# Mutating an antibody Fv against a helix-turn-helix regulator

Our target is a helix-turn-helix transcriptional regulator from Eubacteriales, whose residues carry no prefix: MISYKPLWKLLIDHNMTKTDLQRAIKCSSNTIGKMTRGETISMKNLIEICELFNCQLSDIAIIENDKKIIEND

Our starting Fv has heavy (H:) and light (L:) chains, each numbered sequentially: VH: QVQLVESGGGVVQPGRSLRLSCAASGFTFSSYRMHWVRQAPGKGLEWVALIYAISGSTYYSDSVKGRFTISRDNSKNTLYLQLKSLRPDDTAVYYCVGNLQFYSPILEVHWGQGTLVTVSS VL: DIQMTQSPSSLSASIGDRVTITCRASRHIRKGLNWYQHKPGRAPKLLIYEASKLQAGVPSRFSGSGSGTDFTFTISSLQPEDFATYYCQQDDLPPDAFGGGTKVDIK

Every structure and binding effect here is a computed prediction, not an experimental finding.

## H:Phe102Arg and H:Pro105His

We annotate this pair as affinity-neutral in prediction. In CDR-H3, H:Phe102 lies against Cys50, Glu51 and Cys55, its backbone hydrogen-bonding to Asn54. Arginine holds none of this, and position 105 engages nothing either way. New contacts may compensate: H:Arg33 bonds to Asn54, H:Ser55 meets Glu48, and H:Tyr103 meets Cys55. The starting design remains our reference.

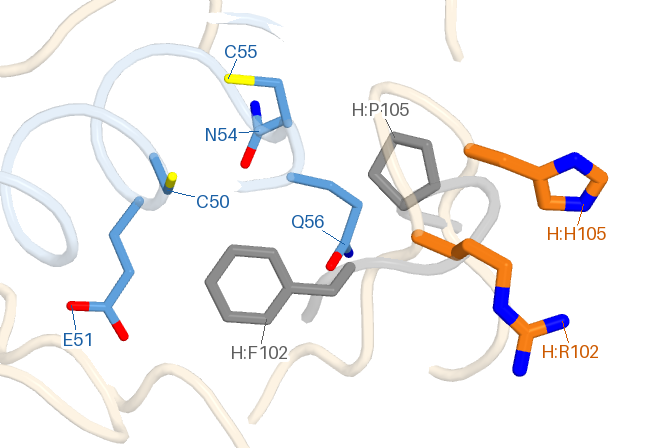
H:Phe102Arg and H:Pro105His near Cys50, Glu51, Asn54 and Cys55, with old side chains gray, new ones orange and target residues blue. Throughout, dashed lines are the polar contacts of just the one model drawn; the text follows the consensus of the predictions, so the two can differ.

## H:Tyr52Ile and L:Arg30Leu

We evaluate these for binding, and the predicted call is unfavorable. In CDR-H2, isoleucine touches Glu51 as tyrosine did. In CDR-L1, leucine rests on Asp13 and His14 but cannot make arginine's hydrogen bond to His14. Either the lost bond or the lost ring could be responsible, and we keep neither mutation.

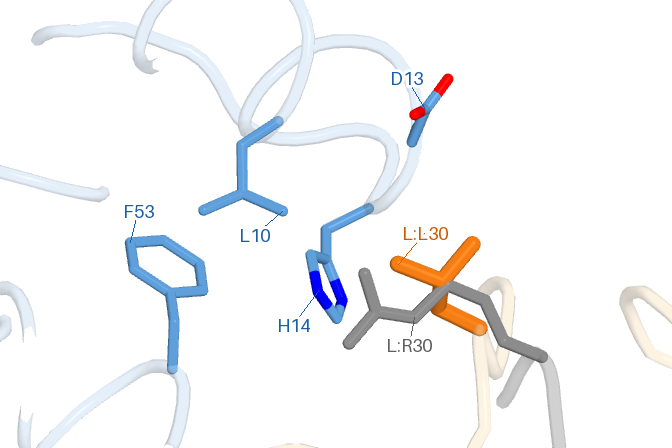
L:Arg30Leu beside Asp13 and His14.

## H:Arg33Met and H:Ile54Leu

Together, these mutations are predicted to favor binding. H:Arg33, in CDR-H1, only grazed Glu51, and methionine makes no lasting contact. H:Leu54 keeps isoleucine's packing on Ile47 and its backbone bond to Glu51. Leucine may fit that hydrophobic neighbor better, but the contacts don't explain the gain. This becomes the reference.

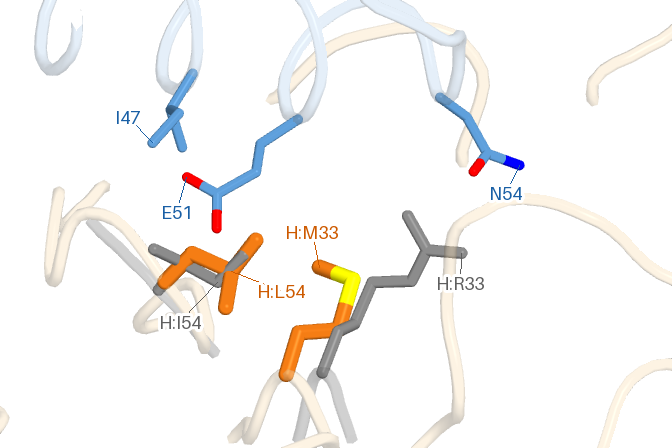
H:Ile54Leu and H:Arg33Met with Ile47, Glu51 and Asn54.

## H:Ser55Met and L:Asp92Asn

Built from the new reference, this variant is predicted to bind about as strongly. Methionine gives up serine's side-chain hydrogen bond to Glu51, keeps the backbone one, and spreads over Lys44, Ile47 and Glu48. H:Gln101 shifts its bond from Glu51's backbone to its side chain. In CDR-L3, asparagine loses aspartate's bond to His14. Added packing may offset the lost bonds, and the reference stands.

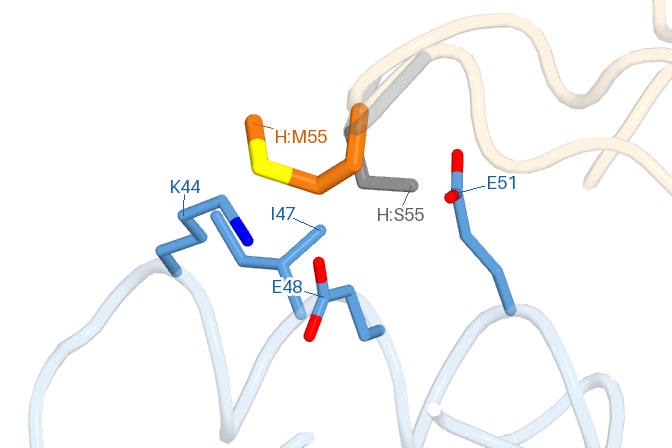
H:Ser55Met among Lys44, Ile47, Glu48 and Glu51.

## H:Ser55Asn and H:Phe102Leu

The predicted annotation here is strongly affinity-reducing. These mutations alter two anchors at once, the serine bonded to Glu51 and the ring spanning Cys50, Glu51, Asn54 and Cys55. The variant cannot be placed reliably on the target, so we have no new contacts to interpret, and we drop it.

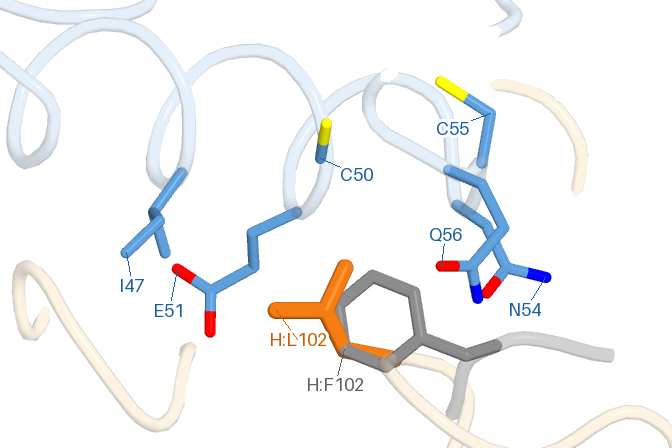
H:Phe102Leu with Cys50, Glu51, Asn54 and Cys55.

## H:Ser57His and L:Leu93Phe

Our computed call on binding is unfavorable. Where serine only brushed Glu48, histidine bonds to it and to the Ile25 backbone, and touches Lys26. Phenylalanine meets the same residues as L:Leu93: His14, Met16, Leu52 and Phe53.

But look at the neighbors. H:Thr58 loses its bond to Lys26, H:Tyr59 its packing on Ala24, and L:Arg30 trades its His14 bond for the Phe53 backbone. The added bulk may displace them. We keep the reference.

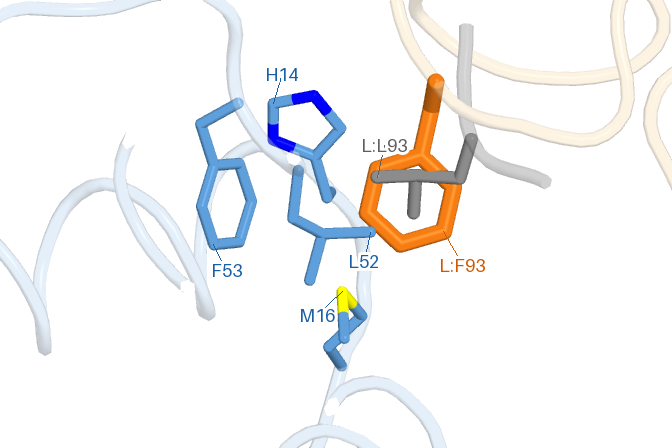
L:Leu93Phe against His14, Met16, Leu52 and Phe53.

## H:Tyr59Trp and H:Ser104Arg

In the model, this pair favors binding. Tryptophan gives up tyrosine's hydrogen bond to the Ala24 backbone but still packs on that residue, and H:Thr58 loses its Lys26 bond. Serine at 104 had no partner, whereas arginine reaches Asp59 for a salt bridge. The broader ring or the charge pair could supply the gain, and we carry both forward.

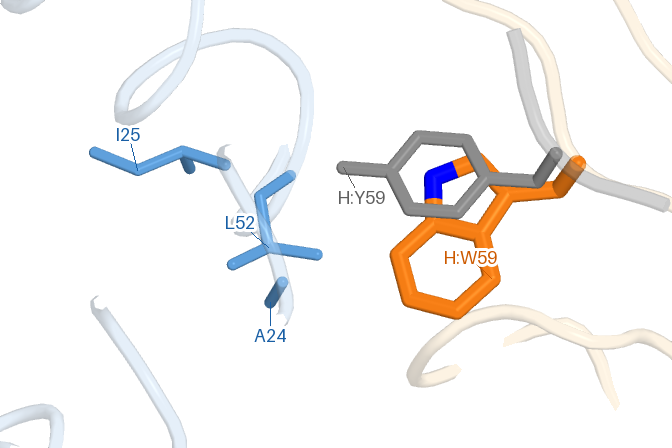
H:Tyr59Trp near Ala24, Ile25 and Leu52.

## H:Tyr52Ser and H:Arg104Lys

Built from that reference, this variant is predicted to be much the weaker binder. Serine still touches Glu51 and adds a hydrogen bond. Lysine, though positive, loses the Asp59 bridge and just skims Asn54. H:Gln101 gains packing on Glu51, and H:Phe102 a backbone bond to Gln56, but these apparently cannot replace the ring and the bridge. We discard it.

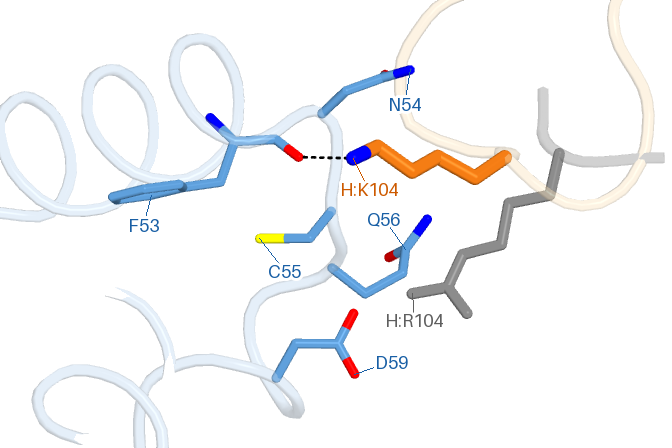
H:Arg104Lys near Asn54 and Asp59.

## H:Tyr52Lys and H:Trp59Val

We annotate these as sharply affinity-reducing in prediction. You might expect lysine to pair with Glu51, but it only packs there, as tyrosine did. Valine loses tryptophan's hold on Ala24, presumably for lack of reach. CDR-H2 has given up two aromatic rings, and we leave the variant behind.

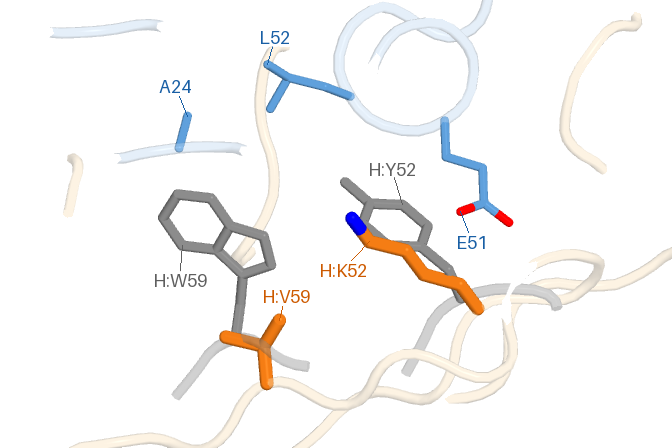
H:Tyr52Lys and H:Trp59Val with Ala24, Glu51 and Leu52.

## H:Ser55Ala and L:Leu93Tyr

Evaluated for binding, this pair gets a strongly unfavorable prediction. Alanine touches Glu48 and keeps the backbone bond to Glu51, but has no hydroxyl for the second bond. Tyrosine adds Met16 to leucine's partners, while L:Arg30 stops packing on His14. Again a ring at 93 coincides with a disturbed L:Arg30, which suggests crowding. The reference holds.

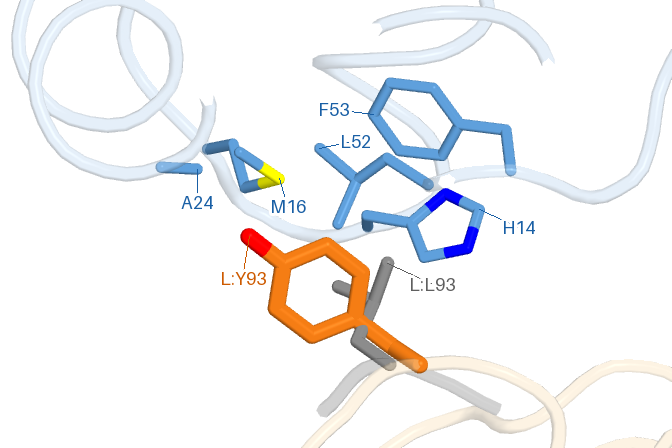
L:Leu93Tyr with His14, Met16, Leu52 and Phe53.

## H:Tyr52Val, H:Phe102Ser and H:Arg104Asn

These three are predicted to disfavor binding heavily. Valine stays on Glu51, but serine reduces phenylalanine's broad footprint to a glancing contact with Asn54. Asparagine loses the Asp59 bridge, and H:Trp59 leaves Ala24. H:Ala53 gains a backbone bond to Glu51 and H:Tyr103 meets Gln56, probably too little for so much lost packing. None is kept.

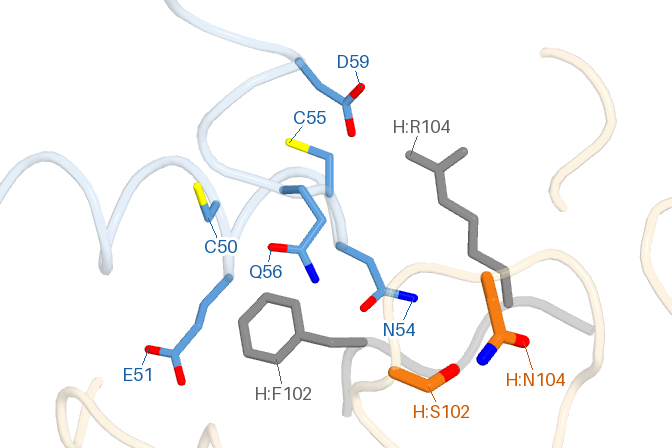
H:Phe102Ser and H:Arg104Asn near Cys50, Glu51, Asn54, Cys55 and Asp59.

## H:Ser55Asn and H:Ser57Val

Against the reference, this variant is modelled as a far weaker binder. Asparagine packs on Glu48 and keeps only the backbone bond to Glu51, while valine loses a marginal touch on Glu48. The missing serine bond is a plausible cause, though the earlier methionine variant coped without it, perhaps through wider packing. We keep both serines.

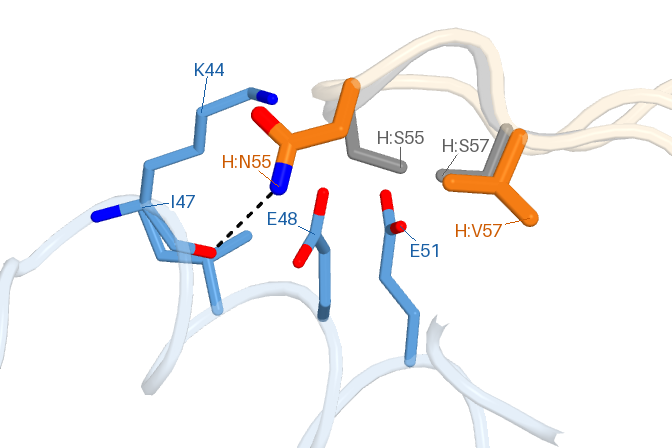
H:Ser55Asn and H:Ser57Val near Glu48 and Glu51.

## H:Tyr103Asp and H:Arg104Ser

The computed annotation is affinity-neutral. Aspartate bonds to Gln56, where tyrosine had no stable contact, and serine gives up the Asp59 bridge. So either the new bond compensates or the bridge contributes little. The reference is unchanged.

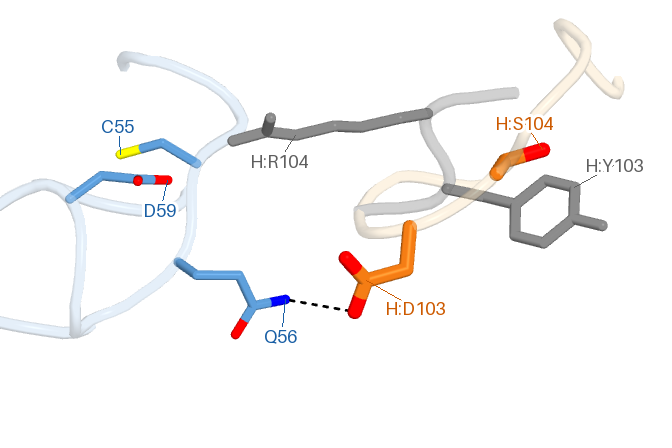
H:Arg104Ser and H:Tyr103Asp near Gln56 and Asp59.

## H:Met33Arg, H:Asn99Asp and L:Asp92Asn

We evaluate this trio, and the predicted call is favorable. Position 33 returns to arginine, but neither it nor position 99 holds the target, before or after. L:Asn92 loses aspartate's His14 bond and only brushes His14 and Leu52. The contacts don't account for the improvement, and the effect may be indirect. All three enter the reference.

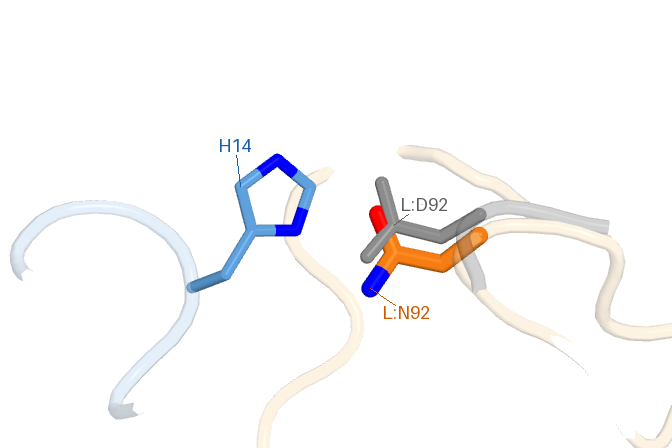
L:Asp92Asn beside His14.

## H:Tyr52Phe, H:Leu54Ile and H:Ser55Asn

Within CDR-H2, these mutations are predicted to disfavor binding strongly. Phenylalanine adds packing on Leu52, isoleucine adds Glu48 and Glu51, and H:Arg33 and H:Ala53 find bonds to Glu51. But asparagine, now on Glu48, loses both of serine's bonds to Glu51. H:Gln101 loses its bond to Glu51, H:Phe102 its bond to Asn54, and L:Arg30 its packing on His14. Extra packing seems a poor trade for this network, and we decline it.

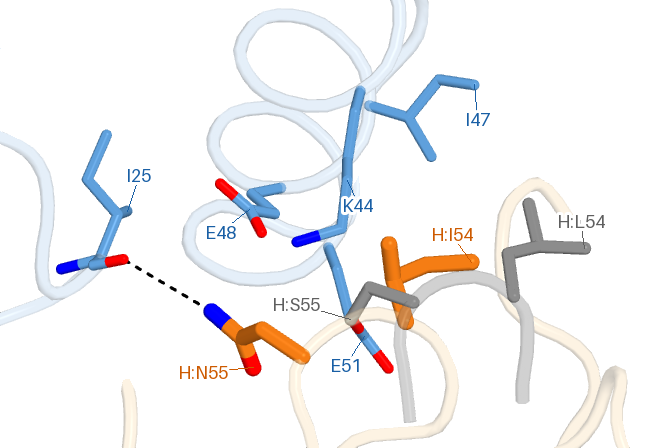
H:Leu54Ile and H:Ser55Asn with Ile47, Glu48 and Glu51.

## H:Ile106Arg and H:Glu108Val

Built from the reference, this variant is predicted to be neither clearly stronger nor weaker. Neither CDR-H3 position engages the target before or after, which probably explains why such different chemistry matters so little. We don't adopt it.

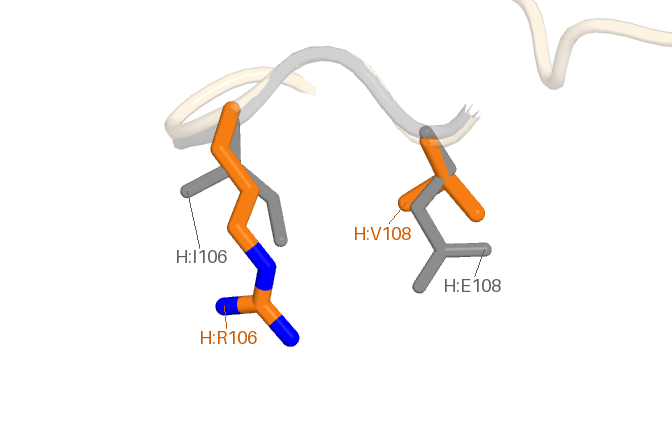
H:Ile106Arg and H:Glu108Val, with no target residue near enough to draw.

## H:Phe102Asp, L:Arg30His and L:Asn92Arg

We annotate this set as strongly affinity-reducing in the model. Aspartate keeps the backbone bond to Asn54 but none of the ring's packing. Histidine swaps the reference's salt bridge with Asp13 for a bond to its backbone. L:Arg92 bonds to His14, yet L:Leu93 comes away from His14, Leu52 and Phe53. New contacts with Glu48, Lys26 and Gln56 apparently cannot replace two hydrophobic anchors. The reference stays.

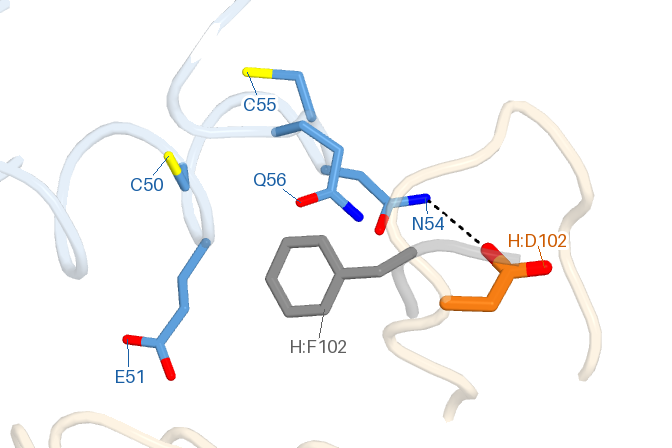
H:Phe102Asp with Cys50, Glu51, Asn54 and Cys55.

## H:Tyr52Arg and H:Phe102Gly

Here the predicted call on binding is strongly unfavorable. Both aromatic rings that rested on Glu51 are gone, and glycine leaves no side chain to cover Cys50 and Cys55. No trustworthy bound structure emerges, so the explanation remains an inference. We set the variant aside.

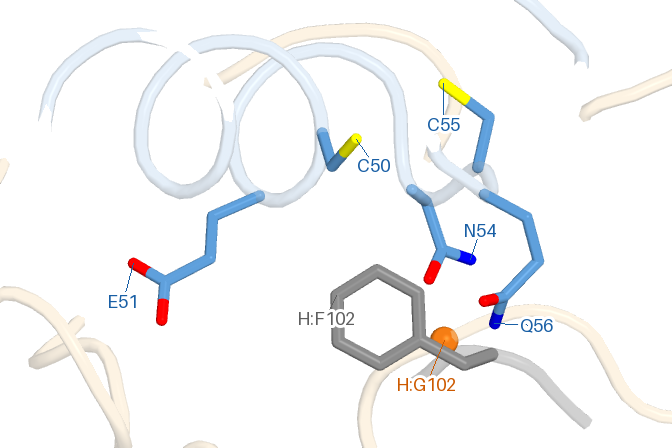
H:Phe102Gly with Cys50, Glu51, Asn54 and Cys55.

## What this target wants

Our best design carries H:Ile54Leu, H:Tyr59Trp, H:Asn99Asp, H:Ser104Arg and L:Asp92Asn. It is predicted to bind far better than the start, with moderate confidence in its interface.

Its sequence is: VH: QVQLVESGGGVVQPGRSLRLSCAASGFTFSSYRMHWVRQAPGKGLEWVALIYALSGSTWYSDSVKGRFTISRDNSKNTLYLQLKSLRPDDTAVYYCVGDLQFYRPILEVHWGQGTLVTVSS VL: DIQMTQSPSSLSASIGDRVTITCRASRHIRKGLNWYQHKPGRAPKLLIYEASKLQAGVPSRFSGSGSGTDFTFTISSLQPEDFATYYCQQDNLPPDAFGGGTKVDIK

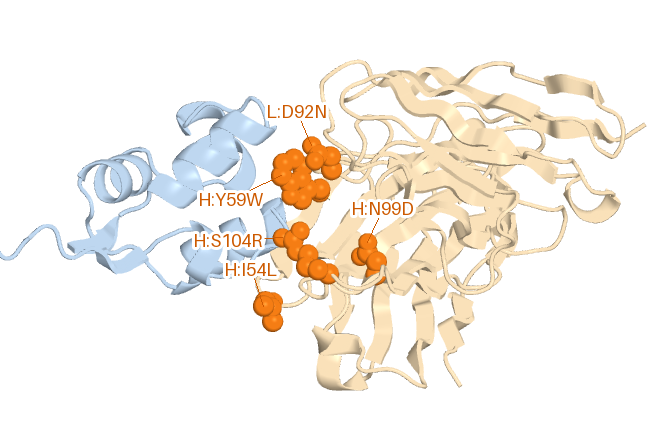
The final complex, with the target pale blue, the binder pale orange and side chains that differ from the start as orange spheres.

The predictions favor an interface centered on Glu51. H:Tyr52 packs against it, while the H:Leu54 backbone, H:Ser55 and H:Gln101 supply hydrogen bonds. Around that center, they favor hydrophobic cover: H:Leu54 on Ile47, a large ring at H:Trp59 on Ala24, and H:Phe102 across Cys50, Asn54 and Cys55.

On the light chain, they favor aliphatic L:Leu93 against His14, Leu52 and Phe53, with L:Pro94 on Leu52 and positive L:Arg30 pairing with Asp13. The case for H:Arg104 is less certain, since its bridge to Asp59 is not among the final contacts.

Because mutations always came in groups, the cautions rest on patterns. The predictions disfavor every variant that replaces H:Tyr52, puts asparagine or alanine at H:Ser55, or puts an aromatic ring at L:Leu93. They also disfavor shrinking H:Phe102, where only the arginine variant held level. Above all, they discourage gaining new contacts at the cost of the Glu51 network or the packing around it.